Designing a nanobody against a nuclear transport factor 2 family protein

How can a few short loops grip a surface that mixes charged groups with greasy ones? On this nuclear transport factor 2 family protein, the site includes an acidic helix, aromatic side chains and a loop carrying both charges. Binding there means recovering the cost of stripping water from polar groups. All structures and binding outcomes here come from computer prediction, not measurement.

Target sequence: MSDTPEKKGPAKPRREDVSSPDAIINAFYDTISGPAGPRNWYRERSLYLEGARLIPIGNRVHKEGELQIMTVDQWIEDAKGYLEENDFYEAEIVRKTHAYGNLLQAFSTYETRKDPKGAPIARGINSIQLLKKGGRWWIVNVMWDNESRSNPIPEEFLPYLW

Starting nanobody: QVQLQESGGGLVQPGGSLRLSCAASGFTFSGGAMRWYRQAPGEEREFVAFINYSGSLTNYADSVKGRFTISRDNGKNTLYLQMNSLKPEDTAVYFCVADDFFNEESWGQGTQVTVSS

Folding the sequences together gives this model.
């Protein structure tokens, strides 16, 4: 008897995950956060429209690298390598949005931590494109870039500080 | 800390083959993309080949396409470069390069490949 392969195609969502833009963006960060170990990849897949893409940017735009335009399943397989062996907590700290009809686009500034009570080990911005269709919200694309010495996060995308 | 160690270099005749290996340790190999670069004497480092973590995406420099094959075995934390139909122009030090999950690069020490009759 052969092993059952991991399910493909759209998964059924938790209704609360996909009920609003806030809900789906919060679910987007929650699904990958936690102590070292497998995540709920069925829940992860349920957030994305079929054909959605995940696109890490960073130094890949240099002539020495190549831009990766990944399907949800390709991204999940890449992410498993890190997340199953590492504590990883990623949370949004600022969001800027534009909305029109069933379209919402967000610049979502994130912080990454190994210890939820510790200092961030990384920051960046997710560009998240959302669609309302069929009585729910869907993630259509995510592109992200990372903060670096040569790529500081502009002040407008950081929390207001005293 | 990520550590990368290349091996498999050596002297080979034109038309010959070599297989380079790169052993990785640390968190970079878990989820990170990897690349081969090379540097000939007096030249700048040049891109050779790319592979993402899952192996679903590969890319090659035009000068090696069809002759070189990049692969990885994540169970062994090892990156490979199969080099066929070698030419004198392929003579260089070959470097293994890994991106960690956060796209920070780490470089190996390099292994010499010499193609000469």
């Amino acid at each position: 008897m052969s092993d059952t392969p991991e399910k493909k195609g759209p998964a059924k969502p938790r209704r609360e995950d996909v009920s609003s833009p806030d809900a789906i963006i919060n679910a987007f960060y929650d699904t990958i956060s936690g102590p070292a170990g497998p995540r709920n990849w069925y829940r992860e897949r349920s957030l994305y429209l079929e054909g959605a893409r995940l696109i890490p940017i960073g130094n890949r735009v240099h002539k020495e690298g190549e831009l990766q335009i990944m399907t949800v399943d390709q991204w999940i397989e890449d992410a498993k390598g890190y997340l199953e062996e590492n504590d990883f907590y990623e949370a949004e700290i600022v969001r800027k949005t534009h909305a029109y009809g069933n379209l919402l686009q967000a610049f979502s500034t994130y912080e990454t931590r190994k210890d939820p009570k510790g200092a961030p080990i990384a920051r960046g911005i997710n560009s998240i494109q959302l669609l309302k269709k069929g009585g729910r919200w869907w993630i259509v694309n995510v592109m992200w870039d990372n903060e670096s010495r040569s790529n500081p996060i502009p002040e407008e995308f950081l929390p207001y500080l005293w | 800390q990520v550590q990368l160690q290349e091996s498999g270099g050596g002297l080979v005749q034109p038309g010959g083959s070599l297989r380079l290996s790169c052993a990785a340790s640390g968190f970079t190999f878990s989820g990170g993309a990897m690349r081969w670069y090379r540097q000939a004497p007096g030249e700048e480092r040049e891109f050779v080949a790319f592979i993402n973590y899952s192996g679903s995406l590969t890319n090659y420099a035009d000068s090696v396409k069809g002759r070189f094959t990049i692969s990885r075995d994540n169970g062994k934390n090892t990156l490979y470069l199969q080099m066929n139909s070698l030419k004198p122009e392929d003579t260089a030090v070959y470097f293994c390069v890994a991106d960690d999950f956060f796209n920070e690069e780490s470089w190996g020490q390099g292994t010499q490949v010499t193609v000469s009759s």

Residues are numbered sequentially along each chain, without an antibody numbering scheme. Each round makes replacements in the binder and compares the result with the parent sequence, the best design so far.

Binder Leu57, in CDR2, rests against target Gln68. What does Leu57→Arg do to the interaction? It is predicted to tighten it, and the variant becomes the parent sequence. Arg57 hydrogen-bonds to target Gln68, lies along Met70 and Gln74, and forms a salt bridge with Asp78, while binder Ser54 and Ser56 now bond to target Glu77. A long, positive side chain probably suits this acidic helix.

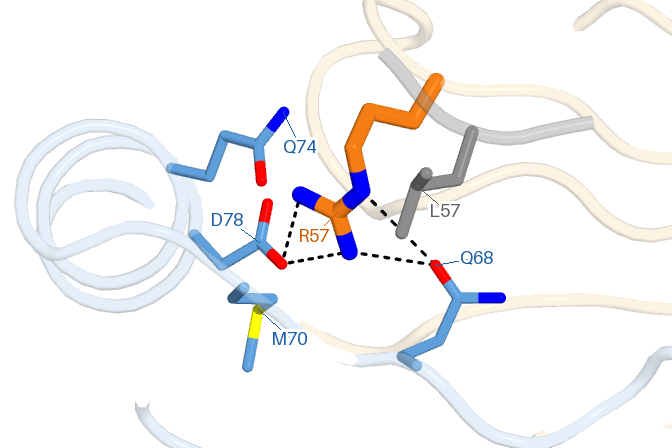
Leu57→Arg beside target Gln68, Met70, Gln74 and Asp78, with the old side chain gray, the new one orange and target residues blue. Here and below, any dashes link polar atoms that lie close in one sampled model; the discussion ignores those that don't recur across predictions.

Binder Asn52 in CDR2 hydrogen-bonds to target Asp78, and Glu105 in CDR3 grazes target Asn59. Would you expect Asn52→Tyr/Glu105→Ala to bind more poorly or more strongly? Much more poorly, by prediction. No reliable binding arrangement emerges. Tyrosine may be too bulky to keep the bond to Asp78, though either replacement could be responsible.

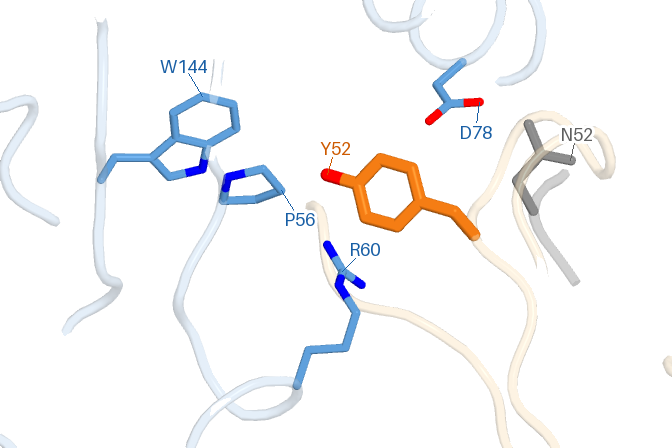
Asn52→Tyr with target Pro56, Arg60, Asp78 and Trp144.

Binder Arg57 holds its new contacts, while Phe102 in CDR3 sits against target Tyr82, Phe88, Thr112, Ile121 and Ala122, its backbone bonding to Asn146. Does Arg57→Phe/Phe102→Leu enhance binding? No, predicted binding falls sharply. The model cannot place the binder with confidence. Phenylalanine cannot form the salt bridge, a plausible cause, but the leucine's share is unknown.

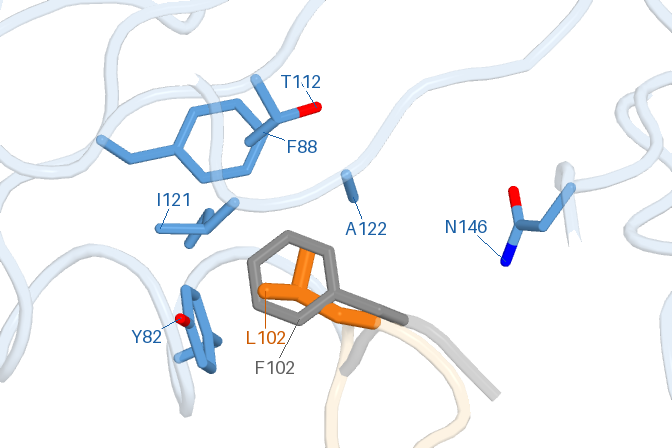
Phe102→Leu with target Tyr82, Phe88, Thr112, Ile121, Ala122 and Asn146.

Binder Phe50 in CDR2 leans on target Gln68, and Glu105 brushes target Asn59. Is Phe50→Trp/Glu105→Ile worth making? Probably not; binding is predicted to fall. Trp50 still meets Gln68 and Ile105 only skims target Asn59 and Arg60, but binder Arg57 loses its hydrogen bond to Gln68. The larger ring may disturb that pairing.

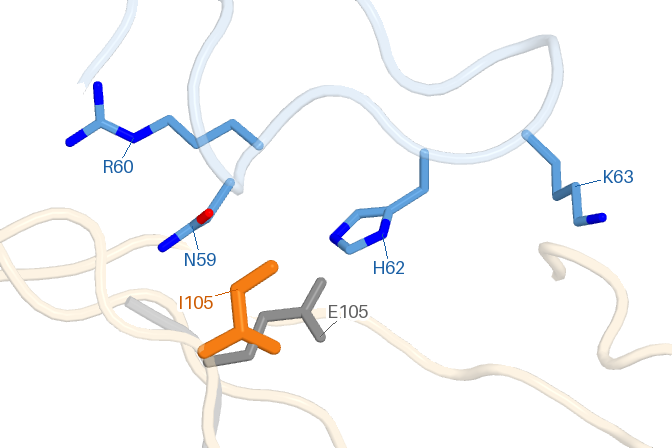
Glu105→Ile with target Asn59, Arg60, His62 and Lys63.

Binder Arg57 spans target Gln68, Met70, Gln74 and Asp78. What does Arg57→Asn alone do? It greatly loosens the predicted interaction. No dependable complex is found, probably because asparagine offers neither the charge nor a long stretch of carbon to lay against the target.

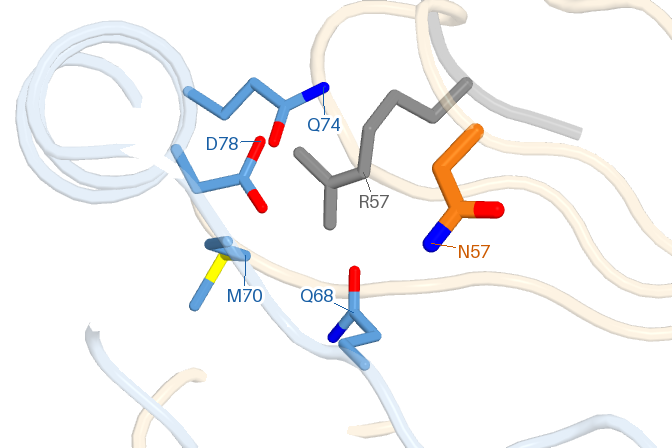
Arg57→Asn with target Gln68, Met70, Gln74 and Asp78.

Binder Asn52 bonds to target Asp78, and Phe102 covers the hydrophobic patch around target Phe88. A colleague asks your opinion: how does Asn52→Asp/Phe102→Ile compare with the parent sequence? It is predicted to bind more poorly. Asp52 makes no lasting contact, and Ile102 keeps only target Phe88 and Ile121. Repulsion between Asp52 and target Asp78 is a reasonable suspect, although the two replacements are not separated.

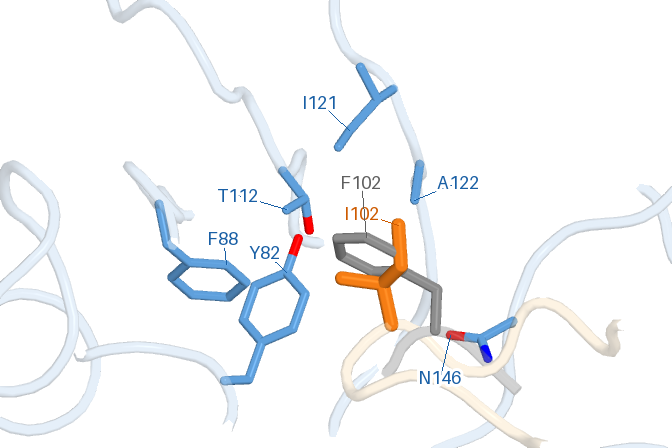
Phe102→Ile with target Tyr82, Phe88, Thr112, Ile121, Ala122 and Asn146.

Binder Arg57 pairs with target Asp78, and Phe101 in CDR3 nestles against target Ala79, Tyr82 and Phe88. Does Arg57→Ser/Phe101→Arg enhance binding? No, a large reduction is predicted. The binder's placement becomes uncertain. The pair removes a salt bridge and puts a charge where a ring met hydrophobic surface, and either could be costly.

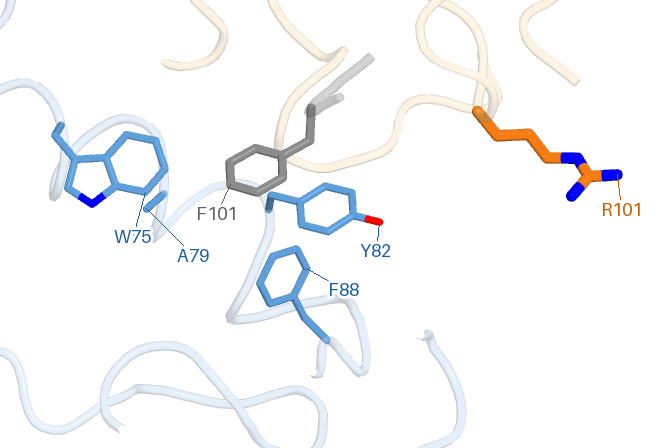
Phe101→Arg, overlaid on the parent's pose, with target Trp75, Ala79, Tyr82 and Phe88.

Binder Arg35 in CDR1 forms a salt bridge with target Glu66 but lies near the like-charged target Arg60, and Phe101 occupies the hydrophobic patch. Is Arg35→Trp/Phe101→Tyr worth making? Not for binding; little change is expected, and the parent sequence stays. The binder shifts, with Trp35 against target Arg60 and Tyr101 against target Ile121. Relief of repulsion may offset the lost salt bridge.

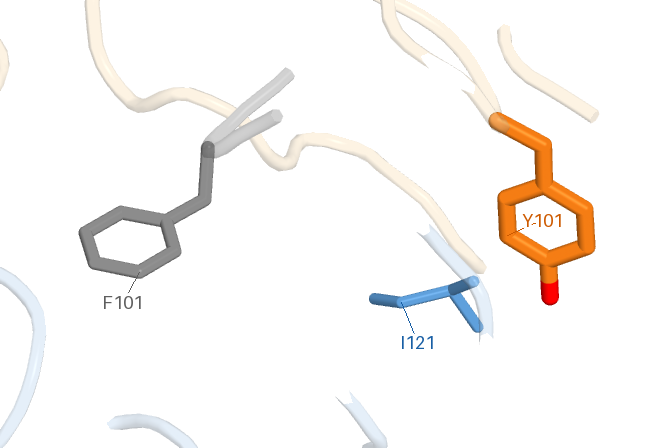
Phe101→Tyr with target Ile121, the old binder overlaid on the new pose.

Binder Arg35 again starts between target Arg60 and Glu66, and Phe101 against target Ala79, Tyr82 and Phe88. What does Arg35→Trp/Phe101→Ile do? It loosens the predicted interaction severely. No convincing docked structure remains. This variant differs from the previous one only at position 101, so with Trp35 present an aromatic ring appears to serve much better than a branched chain.

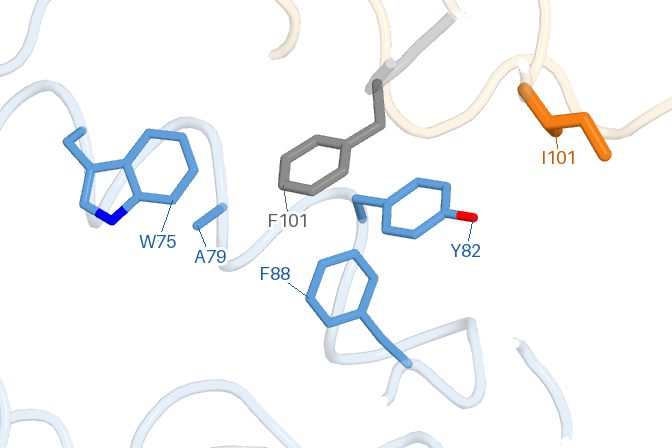
Phe101→Ile, overlaid on the parent's pose, with target Trp75, Ala79, Tyr82 and Phe88.

Binder Asn52 hydrogen-bonds to target Asp78. Would you tell a colleague that Asn52→Arg binds more strongly or more poorly? Far more poorly, according to the model, which finds no trustworthy arrangement. A positive charge beside an acid looks attractive, but this position probably needs a compact neutral donor, which would also explain the tyrosine and aspartate variants.

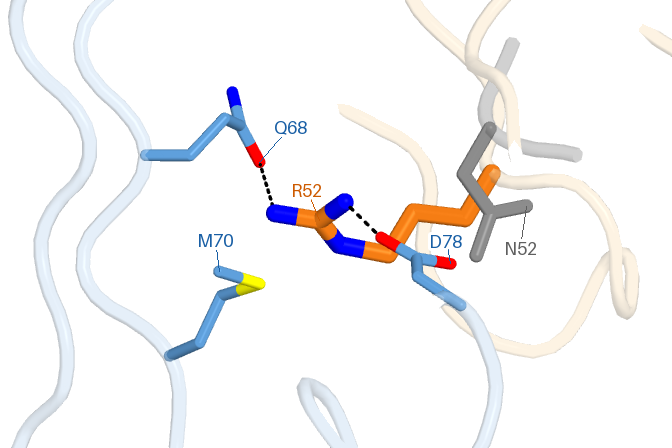
Asn52→Arg with target Gln68, Met70 and Asp78.

Binder Arg57 reaches target Gln68 and Asp78, and Phe101 touches target Ala79, Tyr82 and Phe88. Does Arg57→Asn/Phe101→Val enhance binding? No, computed binding drops steeply, again without a reliable complex. Asn57 does this by itself, so the round says little about valine.

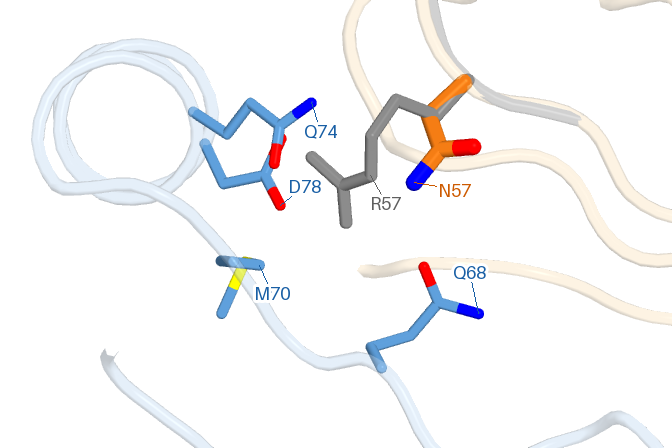
Arg57→Asn, overlaid on the parent's pose, with target Gln68, Met70, Gln74 and Asp78.

Binder Tyr53 in CDR2 rests on target Gly81, and Phe102 spreads across the patch around target Phe88. Is Tyr53→Thr/Phe102→Ile worth making? Probably, yes. A large gain is predicted, and both replacements enter the parent sequence. Thr53 fits against target Asp78 and hydrogen-bonds to it, Ile102 touches target Phe88 and Ile121, and binder Thr28 now reaches target Glu85 and Asn86. The smaller side chains may let the loops seat better. Ile102 also appeared in a weaker variant, so its effect may depend on its partner, and neither replacement earns sole credit.

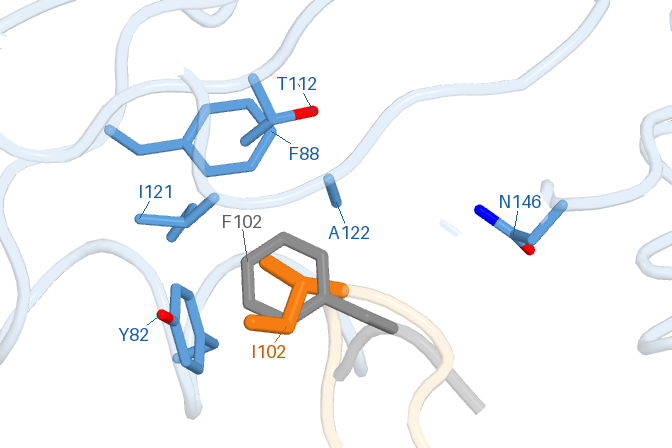
Phe102→Ile with target Tyr82, Phe88, Thr112, Ile121, Ala122 and Asn146.

Binder Ser30 in CDR1 lightly touches target Gly81 and Glu85, and Asn103 in CDR3 hydrogen-bonds to target Asn146. What does Ser30→His/Asn103→Glu do? It markedly loosens the predicted interaction. Glu103 keeps that bond and adds a salt bridge to target Arg60, while His30 makes only slight contact. However, binder Thr28 loses its contacts and Thr53 its bond to target Asp78, losses that apparently outweigh the new charge pair.

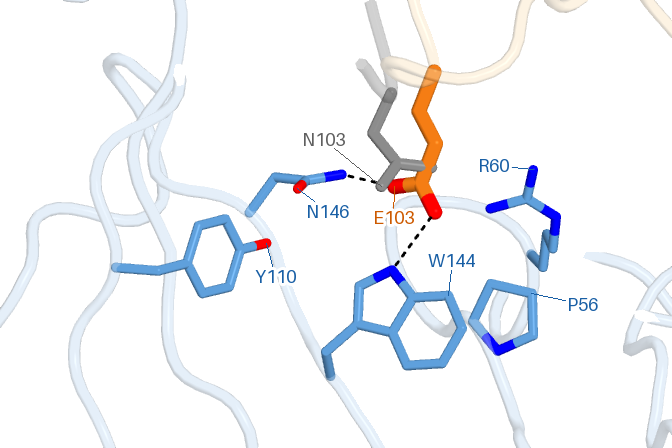
Asn103→Glu with target Pro56, Arg60, Tyr110, Trp144 and Asn146.

Binder Phe50 lies against target Gln68, and Thr53 bonds to target Asp78. In your opinion, is Phe50→Arg/Thr53→Val the stronger or the poorer binder? The prediction says poorer. Arg50 hydrogen-bonds to Gln68, but binder Arg57 stops doing so, and Thr28 loses its hold. Val53 still touches Asp78 without bonding to it. Threonine's hydroxyl probably matters, though Arg50 may share the blame.

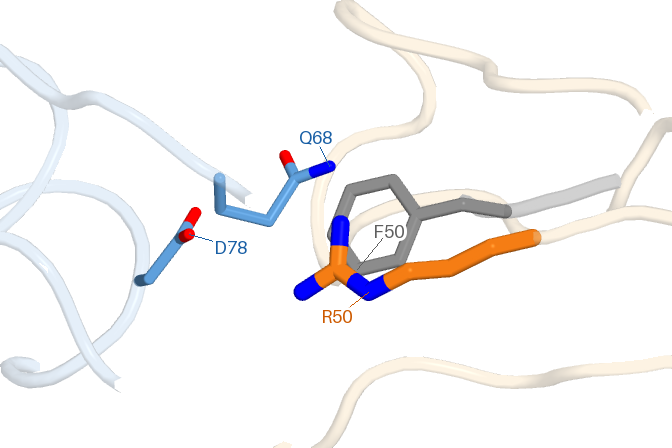
Phe50→Arg with target Gln68 and Asp78.

Binder Thr28 in CDR1 touches target Glu85 and bonds to Asn86, while Arg57 pairs with target Asp78. Does Thr28→Lys/Arg57→Gln enhance binding? No, predicted binding is much reduced. The binder shifts: Lys28 gains a salt bridge to target Glu84, but Gln57 only grazes target Gln74, and binder Asn52 lets go of Asp78. A peripheral charge pair seems a poor trade for these central contacts.

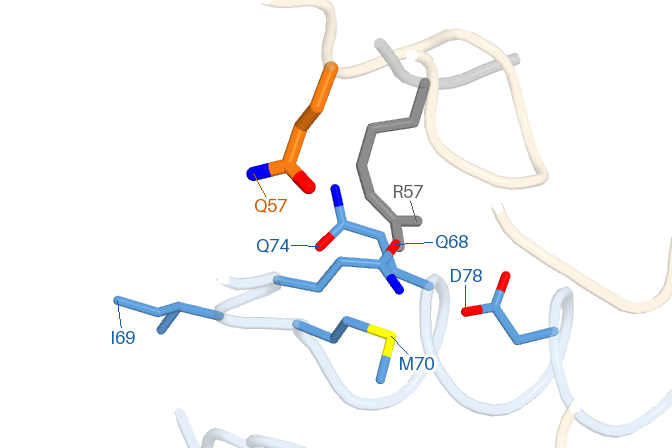
Arg57→Gln with target Gln68, Ile69, Met70, Gln74 and Asp78.

Binder Asn103 bonds to target Asn146, and Glu105 forms a salt bridge with target Arg60 in the current parent sequence. Is Asn103→Gly/Glu105→Met worth making? Probably, yes. A gain is predicted, and both are carried forward. Gly103 hardly touches the target and Met105 lies against Arg60, while binder Ile102 gains target Tyr82 and Arg35 bonds to the backbone of target Glu66. Glycine may let CDR3 settle differently, but the contacts do not fully explain the gain.

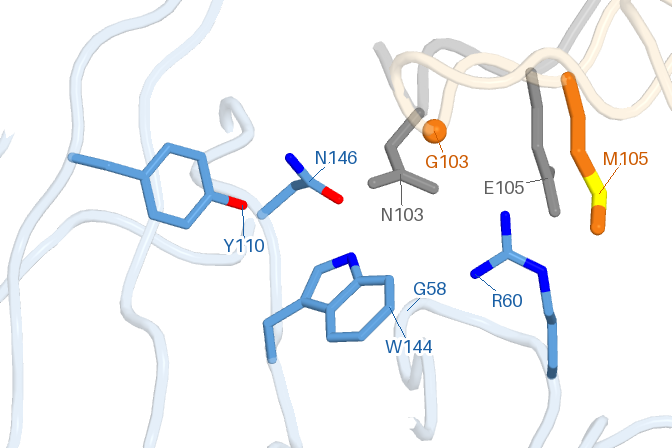
Asn103→Gly/Glu105→Met with target Gly58, Arg60, Tyr110, Trp144 and Asn146.

Neither binder Ala33 in CDR1 nor Glu104 in CDR3 touches the target consistently. What does Ala33→Thr/Glu104→Asn do? It tightens the predicted interaction, and both are kept. Thr33 just brushes target Asp78 and Asn104 makes no lasting contact. The effect may be indirect, since binder Ser30 now bonds to the backbone of target Gly81, and the backbone of binder Thr53 to target Asp78.

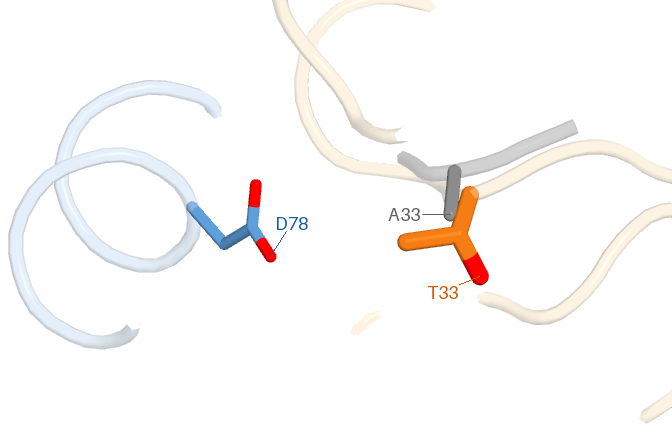
Ala33→Thr with target Asp78.

This last variant is the best overall, with a confidently modelled interface and much stronger predicted binding than the start. It carries Ala33→Thr/Tyr53→Thr/Leu57→Arg/Phe102→Ile/Asn103→Gly/Glu104→Asn/Glu105→Met.

Final nanobody: QVQLQESGGGLVQPGGSLRLSCAASGFTFSGGTMRWYRQAPGEEREFVAFINTSGSRTNYADSVKGRFTISRDNGKNTLYLQMNSLKPEDTAVYFCVADDFIGNMSWGQGTQVTVSS

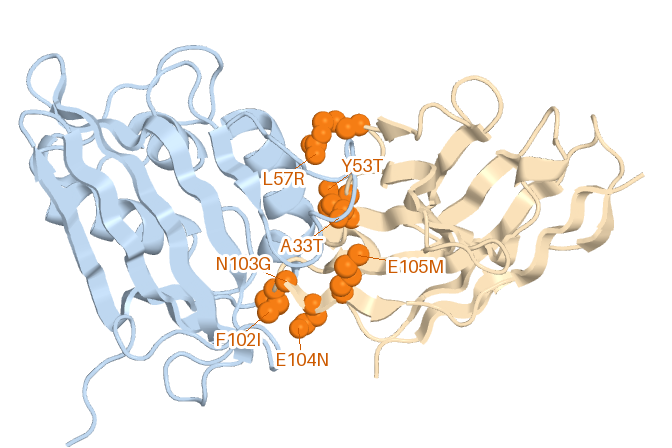
The final complex, with the target pale blue, the binder pale orange and side chains that differ from the start as orange spheres.

What does this target want? The predictions favor a CDR2 built around target Asp78, with arginine at binder position 57, a compact neutral donor at 52 and a small hydroxyl side chain at 53. Binder Ser54 and Ser56 bond to target Glu77. In CDR3 they favor an aromatic ring at 101, where phenylalanine ends up against target Trp75, Ala79, Tyr82, Leu83 and Phe88, and a hydrophobic neighbor such as isoleucine at 102. Around this core, binder Thr28 and Ser30 hold the helix end, Arg35 and Tyr37 bond to target Glu66, Phe50 covers target Gln68, and Asp99 pairs with target Arg60. The best design also has neutral residues at 103 to 105.

The predictions argue against giving up binder Arg57, putting bulk or charge at 52, or removing the ring at 101. They also discourage adding a salt bridge at the rim if it costs the hydrogen bonds to target Asp78.